# Redesigning a minibinder against an Exiguobacterium DUF309 protein

The surface this binder covers is built mostly from helices. Aromatic and aliphatic side chains occupy its middle, with glutamates along one edge and arginines and lysines along another. It belongs to a DUF309 domain-containing protein from Exiguobacterium, and the sequence shown may be just one domain.

Target: MHPIEQFAFEFNVQQDYFECHEVLEELWQAGQRQDESLVALIQLAVARYHHRRGNVSGAMRTYPKAFRKLERHAGSLAGQGIDIPRLLALQPLFMQPDYTHIPLPLADGLEQRVNSLPIEPVQDLSFLRHKHLLRDRQDVITARQTALAARQKK

Starting binder, 65 residues: RRLRRKVRRFFAGSGNPEDILEIEMLYLLYKYSDDDGDSEASLQELRQYMEARGYDFDAFMRAMQ

Co-folded model of the target and the binder:
Amino acid sequence: MHPIEQFAFEFNVQQDYFECHEVLEELWQAGQRQDESLVALIQLAVARYHHRRGNVSGAMRTYPKAFRKLERHAGSLAGQGIDIPRLLALQPLFMQPDYTHIPLPLADGLEQRVNSLPIEPVQDLSFLRHKHLLRDRQDVITARQTALAARQKK
Amino acid sequence: RRLRRKVRRFFAGSGNPEDILEIEMLYLLYKYSDDDGDSEASLQELRQYMEARGYDFDAFMRAMQ
Repeated sequence: MHPIEQFAFEFNVQQDYFECHEVLEELWQAGQRQDESLVALIQLAVARYHHRRGNVSGAMRTYPKAFRKLERHAGSLAGQGIDIPRLLALQPLFMQPDYTHIPLPLADGLEQRVNSLPIEPVQDLSFLRHKHLLRDRQDVITARQTALAARQKK
Repeated sequence: RRLRRKVRRFFAGSGNPEDILEIEMLYLLYKYSDDDGDSEASLQELRQYMEARGYDFDAFMRAMQ
């Protein structure tokens, strides 16, 4: 699975922001830490994690950094399948004090691939915490595959 | 994964697993702060979290270097 597709799945469907950063940090390191657009997406995921857990000040410091880079790299990110104009327009919604679920806007091709899985959209924080306490990326992948199999609908 | 391995190694056998996960995520606020004026706020949050729970912040930061 392409790392951006996996990021979008974890961000939109699983709401697993810890996994979001893991996926892209590996790609960023493999690219010799040169692609600032990956940093923007990592920053967005890190901000989402902390916002949901109640660290609003940490999230509010980080969102502007992410959105400045998203705007700076809009062409590259659009080529990856992210609907950048819509994402940039969502910055005020991301930065409201209360956390709400806000899917990453995707172009149709990427959106169809991400949404082709038969998955319930809601993952609770307790499940996500247990998943990451397994300490191994393979354990996380296995748990996700088991959950997908259990939720198999169309 | 390199960061997760460093964190796990630093806390091997000695930390509360939930604290370790949260410490990693707080460290990421610092790591991705763009080395601007917000870096100190993120470090202070990490330090306060760790020290309130008896963890050695200075030793942790040396290990993450």

All structures and binding effects here are computed, and none has been tested by experiment. Each round makes swaps in the binder and compares the result with the working design, the best so far, which is initially the starting binder.

## Round 1: p.Lys31Arg + p.Ser33Tyr

Binder Lys31 forms a salt bridge with target Glu25, while Ser33, in a loop, grazes target Lys65. By the model, the variant is much less likely to bind and is dropped. Arg31 finds no steady partner, Tyr33 makes only glancing contacts, and binder Asp34 loses its hydrogen bond to target Gln43. The bulky ring may disturb the loop.

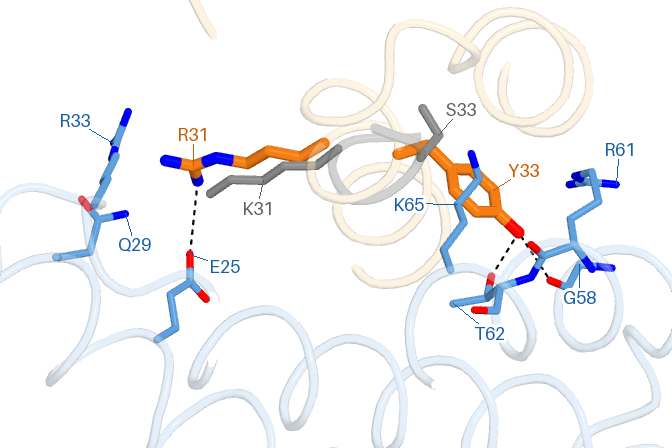
p.Lys31Arg + p.Ser33Tyr near target Glu25 and Lys65, with old side chains gray, new ones orange and target residues blue. Throughout, dashed lines are the polar contacts of just the one model drawn; only those that persist from model to model count as bonds in the text.

## Round 2: p.Arg4Leu + p.Ser33Ala

Binder Arg4 rests against target Asp136, and Ser33 brushes target Lys65. The model rates this pair less likely to bind, so it is discarded. Both new side chains touch the target only lightly. The loop may prefer serine, though the contacts give no clear explanation.

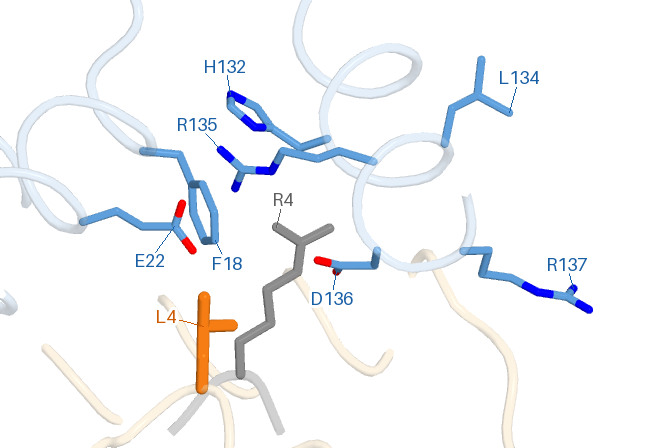
p.Arg4Leu near target Glu22 and Asp136.

## Round 3: p.Glu18Asp + p.Asp34Trp

Binder Glu18 skims target Arg129 and Leu133. Binder Asp34 hydrogen-bonds to target Gln43, lies against Lys65 and pairs with Lys69. Binding becomes less likely, by the model. Neither replacement holds a contact, and the binder shifts. Removing a carboxylate from beside the lysines is a plausible cost.

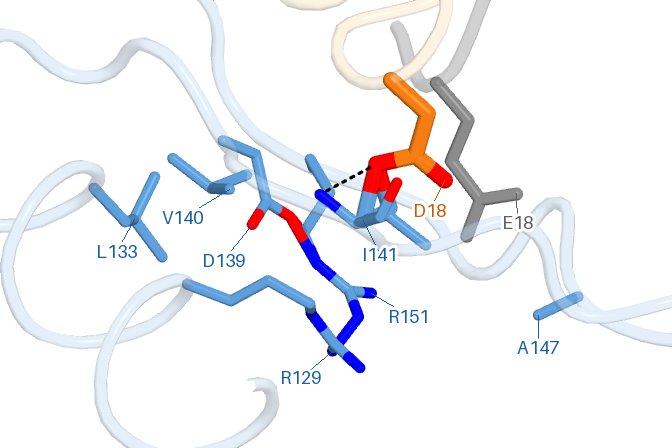
p.Glu18Asp near target Arg129 and Leu133.

## Round 4: p.Arg2Lys + p.Leu29His

Binder Arg2 sits near the like charge of target Arg33, and Leu29 packs against target Val46, His50 and Gly58. The modelled chance of binding hardly moves. The binder shifts, with Lys2 making little contact. His29 keeps leucine's partners and hydrogen-bonds to target Thr62 and the Gly58 backbone, suggesting that a compact polar ring fits here.

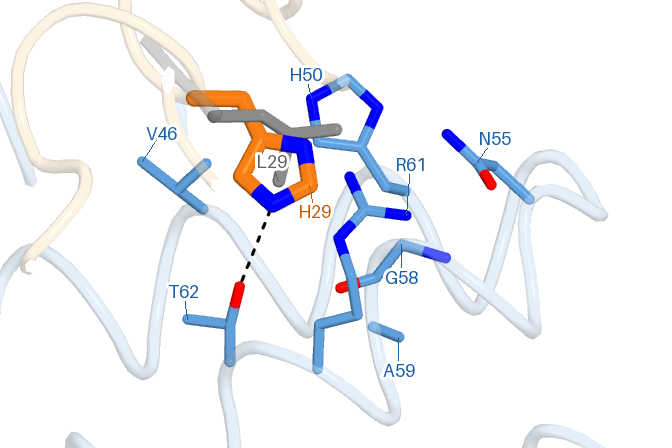
p.Leu29His among target Val46, His50, Gly58 and Thr62.

## Round 5: p.Arg8Gln + p.Ser42Glu

Binder Arg8 has no steady partner, while Ser42 hydrogen-bonds to target Arg61. By the model, the variant is about as likely to bind. Gln8 hydrogen-bonds to target Asp136, and Glu42 forms a salt bridge with target Arg61. Such polar contacts may gain little over contact with water.

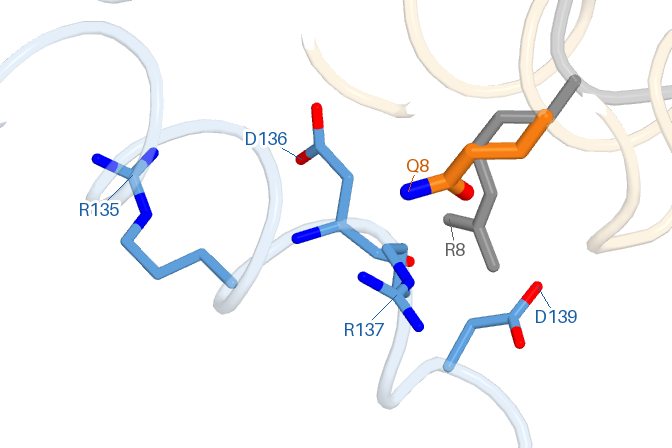
p.Arg8Gln beside target Asp136.

## Round 6: p.Leu21Gly + p.Ser42Asp

Binder Leu21 leans on target Phe18, and Ser42 bonds to target Arg61. The predicted likelihood of binding stays level. Gly21 gives up most of the packing, while Asp42 pairs with target Arg61. Either the leucine contributes little or the effects cancel.

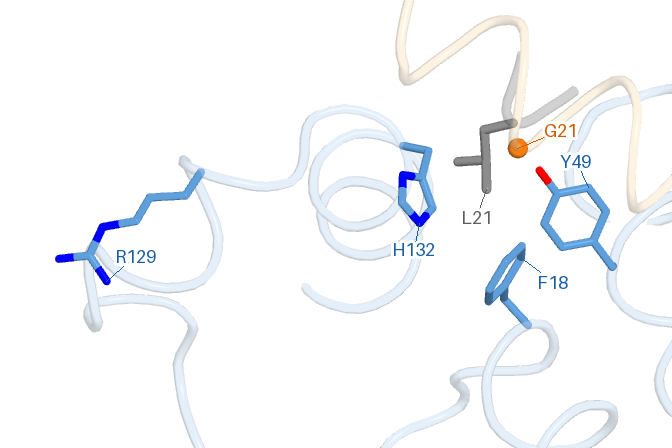
p.Leu21Gly near target Phe18 and His132.

## Round 7: p.Met25Ser + p.Tyr32Leu

In the binder's second helix, Met25 packs against target Phe18 and Tyr49, and Tyr32 against target Trp28 and Ile42. The model finds this design far less likely to bind, and it is set aside. Ser25 loses target Phe18, Leu32 loses target Trp28, and the binder moves. Both positions keep their backbone hydrogen bonds, pointing to lost side-chain packing as the likely cause.

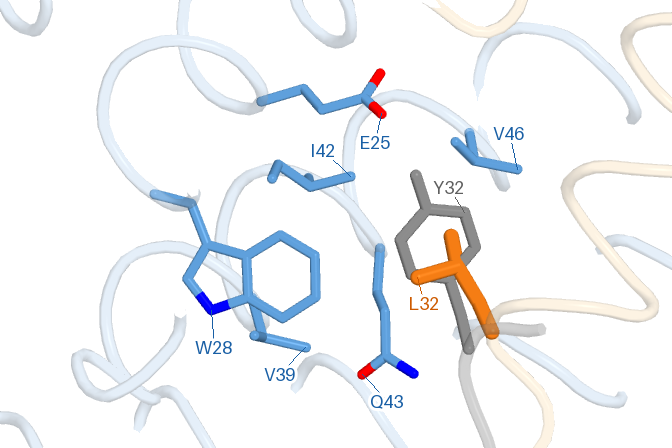
p.Tyr32Leu among target Trp28, Ile42, Gln43 and Val46.

## Round 8: p.Glu22Gln + p.Leu29Tyr

Binder Glu22 hydrogen-bonds to target Tyr49 and pairs with Arg53, while binder Leu29 contacts target Val46, His50 and Gly58. Together the swaps make binding much less likely, by the model. Neutral Gln22 only grazes target Arg53. Tyr29 leaves target Val46 for Arg61, and the binder shifts. The missing charge, the longer ring or both could be responsible.

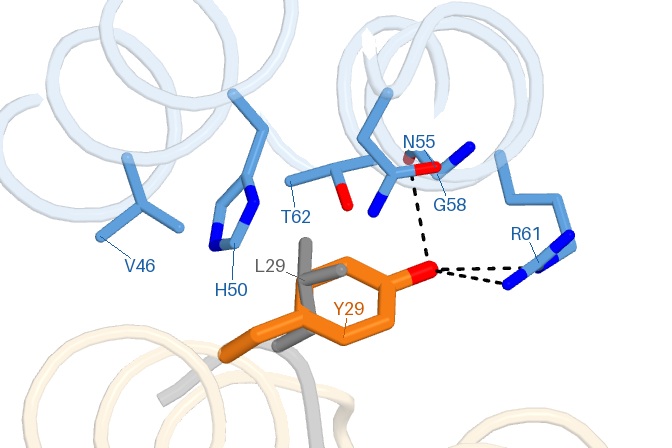
p.Leu29Tyr near target His50, Gly58 and Arg61.

## Round 9: p.Glu24Lys + p.Met25Tyr

Binder Glu24 touches target Phe18 but lies near the negative target Glu22. Binder Met25 covers target Phe18 and Tyr49. The model sees about the same likelihood of binding. Lys24 gains a salt bridge to target Asp136, and Tyr25 retains both aromatic partners, so another large side chain apparently can replace methionine.

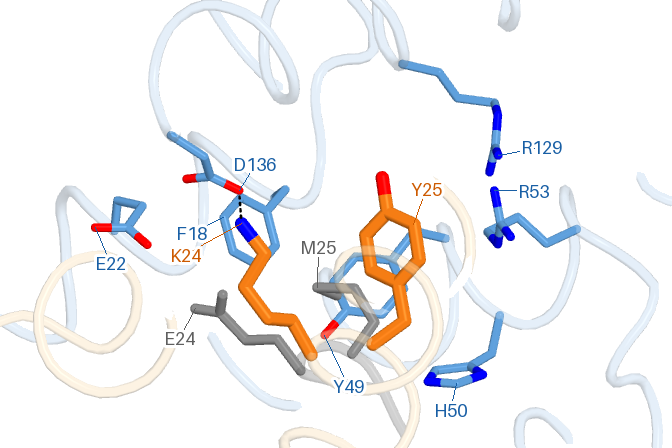
p.Glu24Lys + p.Met25Tyr near target Phe18, Tyr49 and Asp136.

## Round 10: p.Leu28Glu + p.Asp34Asn

Binder Leu28 packs against target His21 and Val46, and Asp34 engages target Gln43, Lys65 and Lys69. This variant is far less likely to bind, by the model. Glu28 hydrogen-bonds to target His21 but loses Val46 and brings negative charge near target Glu25. Asn34 holds no steady contact. Both swaps plausibly spoil the charge match.

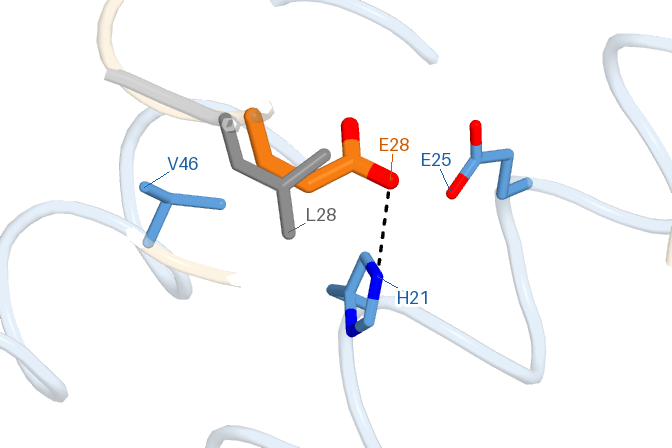
p.Leu28Glu near target His21, Glu25 and Val46.

## Round 11: p.Lys31Phe + p.Gln48Glu

Binder Lys31 pairs with target Glu25, while Gln48, in the third helix, has no steady target contact. By the model, the result is more likely to bind, and it becomes the working design. Phe31 packs against target Trp28, and Glu48 stays out of contact. Aromatic packing may be worth more than the salt bridge, although neither swap is tried alone.

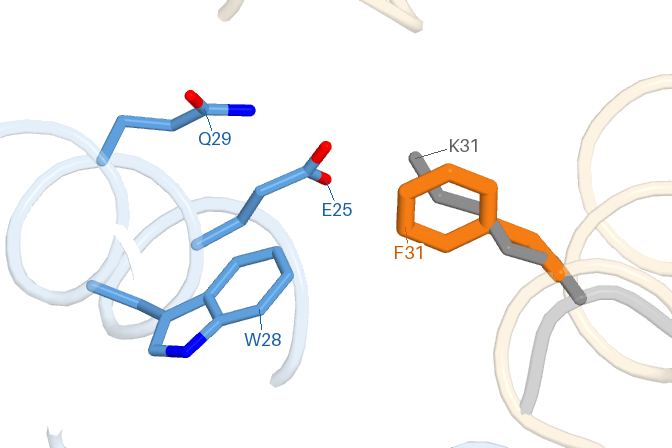
p.Lys31Phe near target Glu25 and Trp28.

## Round 12: p.Leu21Asp + p.Ser42Ala

Binder Leu21 now touches target Phe18 and Tyr49, and Ser42 still bonds to target Arg61. Binding is about as likely as before, by the model. Asp21 keeps contact with target Phe18, while Ala42 gives up the hydrogen bond, which therefore seems dispensable.

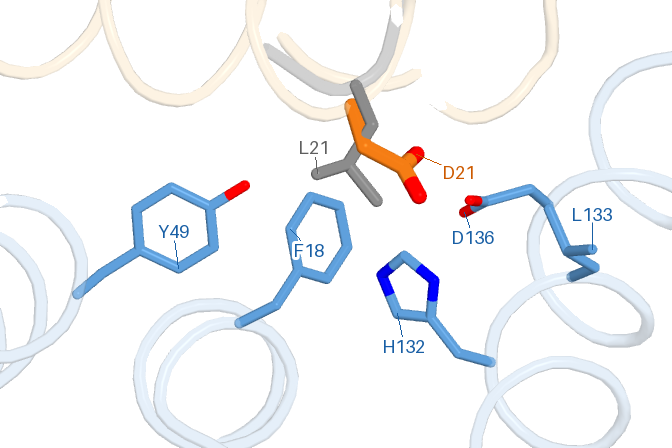
p.Leu21Asp near target Phe18 and Tyr49.

## Round 13: p.Glu22Trp + p.Met25Ser

Binder Glu22 holds target Tyr49 and Arg53, and Met25 packs among target Phe18, His21, Val46 and Tyr49. The model makes this pair much less likely to bind, so it is not kept. Trp22 spreads over target Tyr49, His50, Arg53 and Asn55 but cannot form a salt bridge. Ser25 sheds most of its packing, and the binder shifts. Broad contact at one position apparently fails to offset these losses.

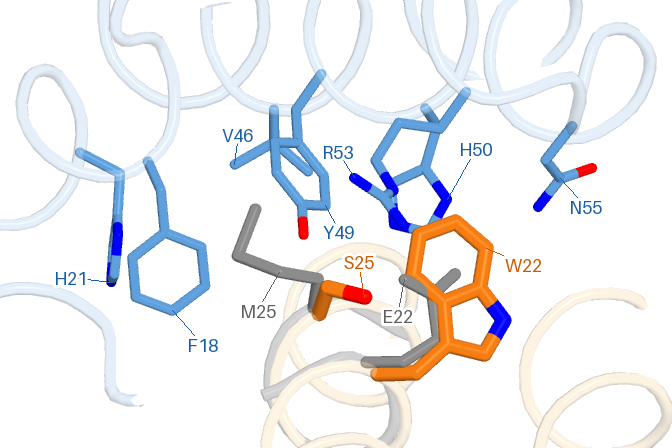
p.Glu22Trp + p.Met25Ser near target Phe18, Tyr49 and Arg53.

## Round 14: p.Phe31Tyr + p.Tyr32Ser

Binder Phe31 lies on target Trp28, and Tyr32 contacts target Trp28, Val39, Ile42 and Gln43. Predicted binding becomes far less likely. Tyr31 keeps its packing and adds a hydrogen bond to target Arg33, whereas Ser32 retains only the backbone bond to target Gln43. Losing the ring at binder position 32 is the likelier cause.

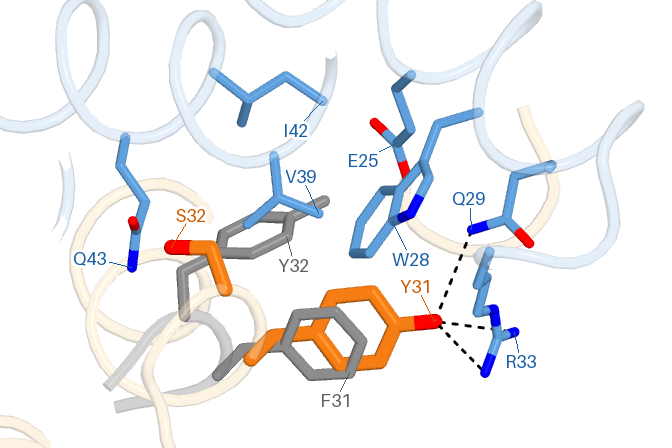
p.Phe31Tyr + p.Tyr32Ser near target Trp28, Arg33 and Gln43.

## Round 15: p.Arg4Lys + p.Leu21Gly

Binder Arg4 now forms salt bridges with target Glu22 and Asp136, and Leu21 rests on target Phe18 and Tyr49. By the model, the odds of binding are essentially unchanged. Lys4 touches target Glu22 without either bridge, and Gly21 makes only faint contact. Neither original side chain appears essential.

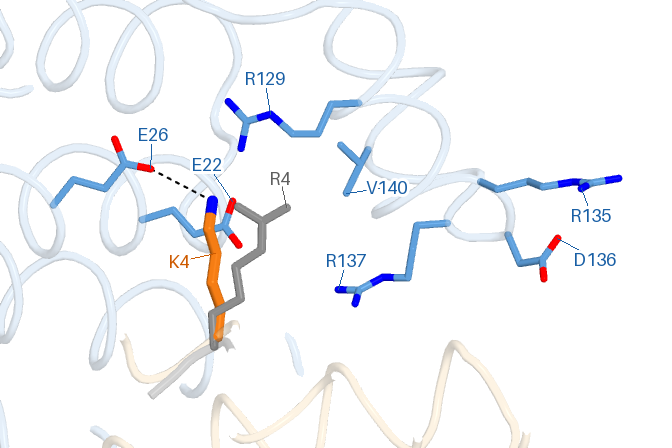
p.Arg4Lys near target Glu22 and Asp136.

## Round 16: p.Leu3Pro + p.Arg4Gln

Binder Leu3 packs against target Glu25, and Arg4 pairs with target Glu22 and Asp136. The model finds binding neither more nor less likely. Pro3 keeps its contact, Gln4 loses the bridges, and binder Arg8 picks up target Glu22. This end of the binder seems able to rearrange at little cost.

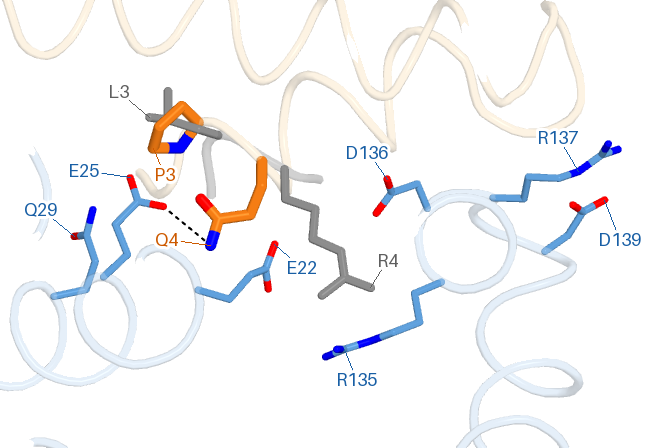
p.Leu3Pro + p.Arg4Gln near target Glu22 and Glu25.

## Round 17: p.Arg2Phe + p.Glu24Val

Both old residues face like charges: binder Arg2 near target Arg33, and binder Glu24, which touches target Phe18, near target Glu22. The variant is more likely to bind, by the model, and becomes the working design. The binder shifts, Phe2 packs along target Glu25, Glu26 and Gln29, and Val24 keeps target Phe18. Trading repulsion for packing may explain the gain, since earlier variants with lysine at either position bring none.

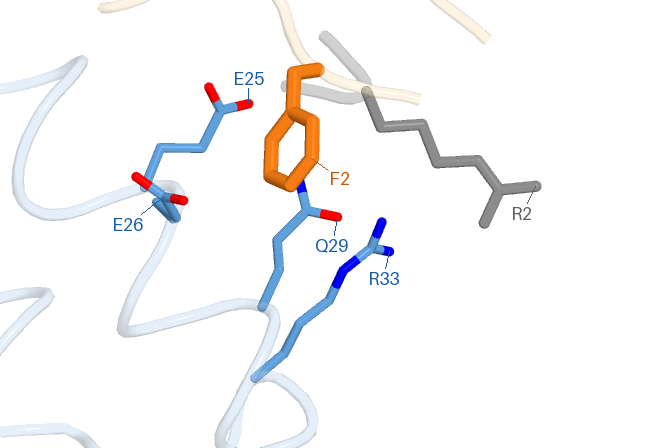
p.Arg2Phe near target Glu25, Glu26, Gln29 and Arg33.

## Round 18: p.Leu21Arg + p.Glu45Gln

Binder Leu21 contacts target Phe18 and Tyr49, while Glu45 hydrogen-bonds to target Asn55 and pairs with Arg61. By the model, these swaps leave the design less likely to bind. Arg21 keeps only target Phe18, and Gln45 hydrogen-bonds to target Asn55, Ser57 and Arg61 without a salt bridge. Given position 21's earlier tolerance, the lost charge is suspect, though arginine may also fit poorly.

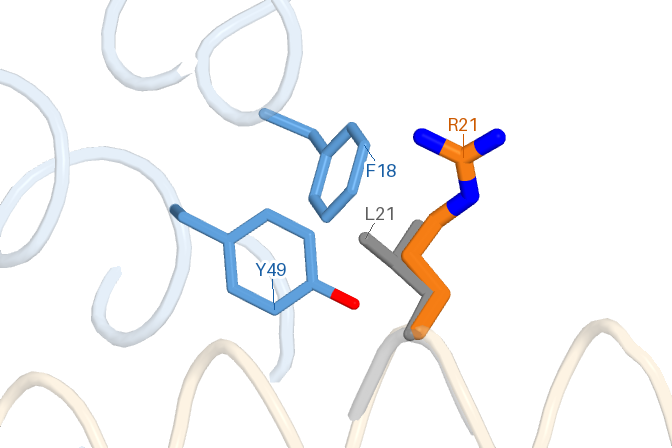
p.Leu21Arg near target Phe18 and Tyr49, with the old binder laid onto the new pose.

## The final design

The best design comes from round 17 and carries p.Arg2Phe + p.Glu24Val + p.Lys31Phe + p.Gln48Glu. By the model, it is far more likely to bind than the starting binder, and its interface is predicted with confidence.

Final binder: RFLRRKVRRFFAGSGNPEDILEIVMLYLLYFYSDDDGDSEASLQELREYMEARGYDFDAFMRAMQ

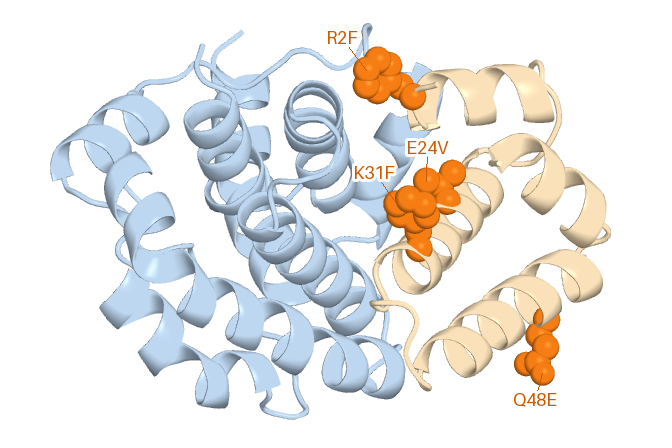
The final complex, with the target pale blue, the binder pale orange and side chains that differ from the start as orange spheres.

## What this target wants from a binder

Because swaps come in pairs, these preferences are inferences. The predictions favor a second helix that packs closely against the target's middle. Binder position 25 suits methionine or tyrosine against target Phe18 and Tyr49, and positions 28 and 29 suit leucine against target Val46, with histidine tolerated at 29. Binder Phe31 and Tyr32 cover target Trp28, while Phe2 and Val24 add packing where like charges once met.

Around this core, the predictions favor acidic binder residues facing basic target ones: Glu22 with Arg53, Asp34 with Lys65 and Lys69, and Glu45 with Arg61. Binder positions 4, 21 and 42 accept several side chains.

The model argues against shrinking binder residues 25 or 32, placing an acid at 28 or tyrosine at 29, replacing Ser33, and neutralizing those acidic anchors. Extra polar contacts alone do not reliably make predicted binding more likely.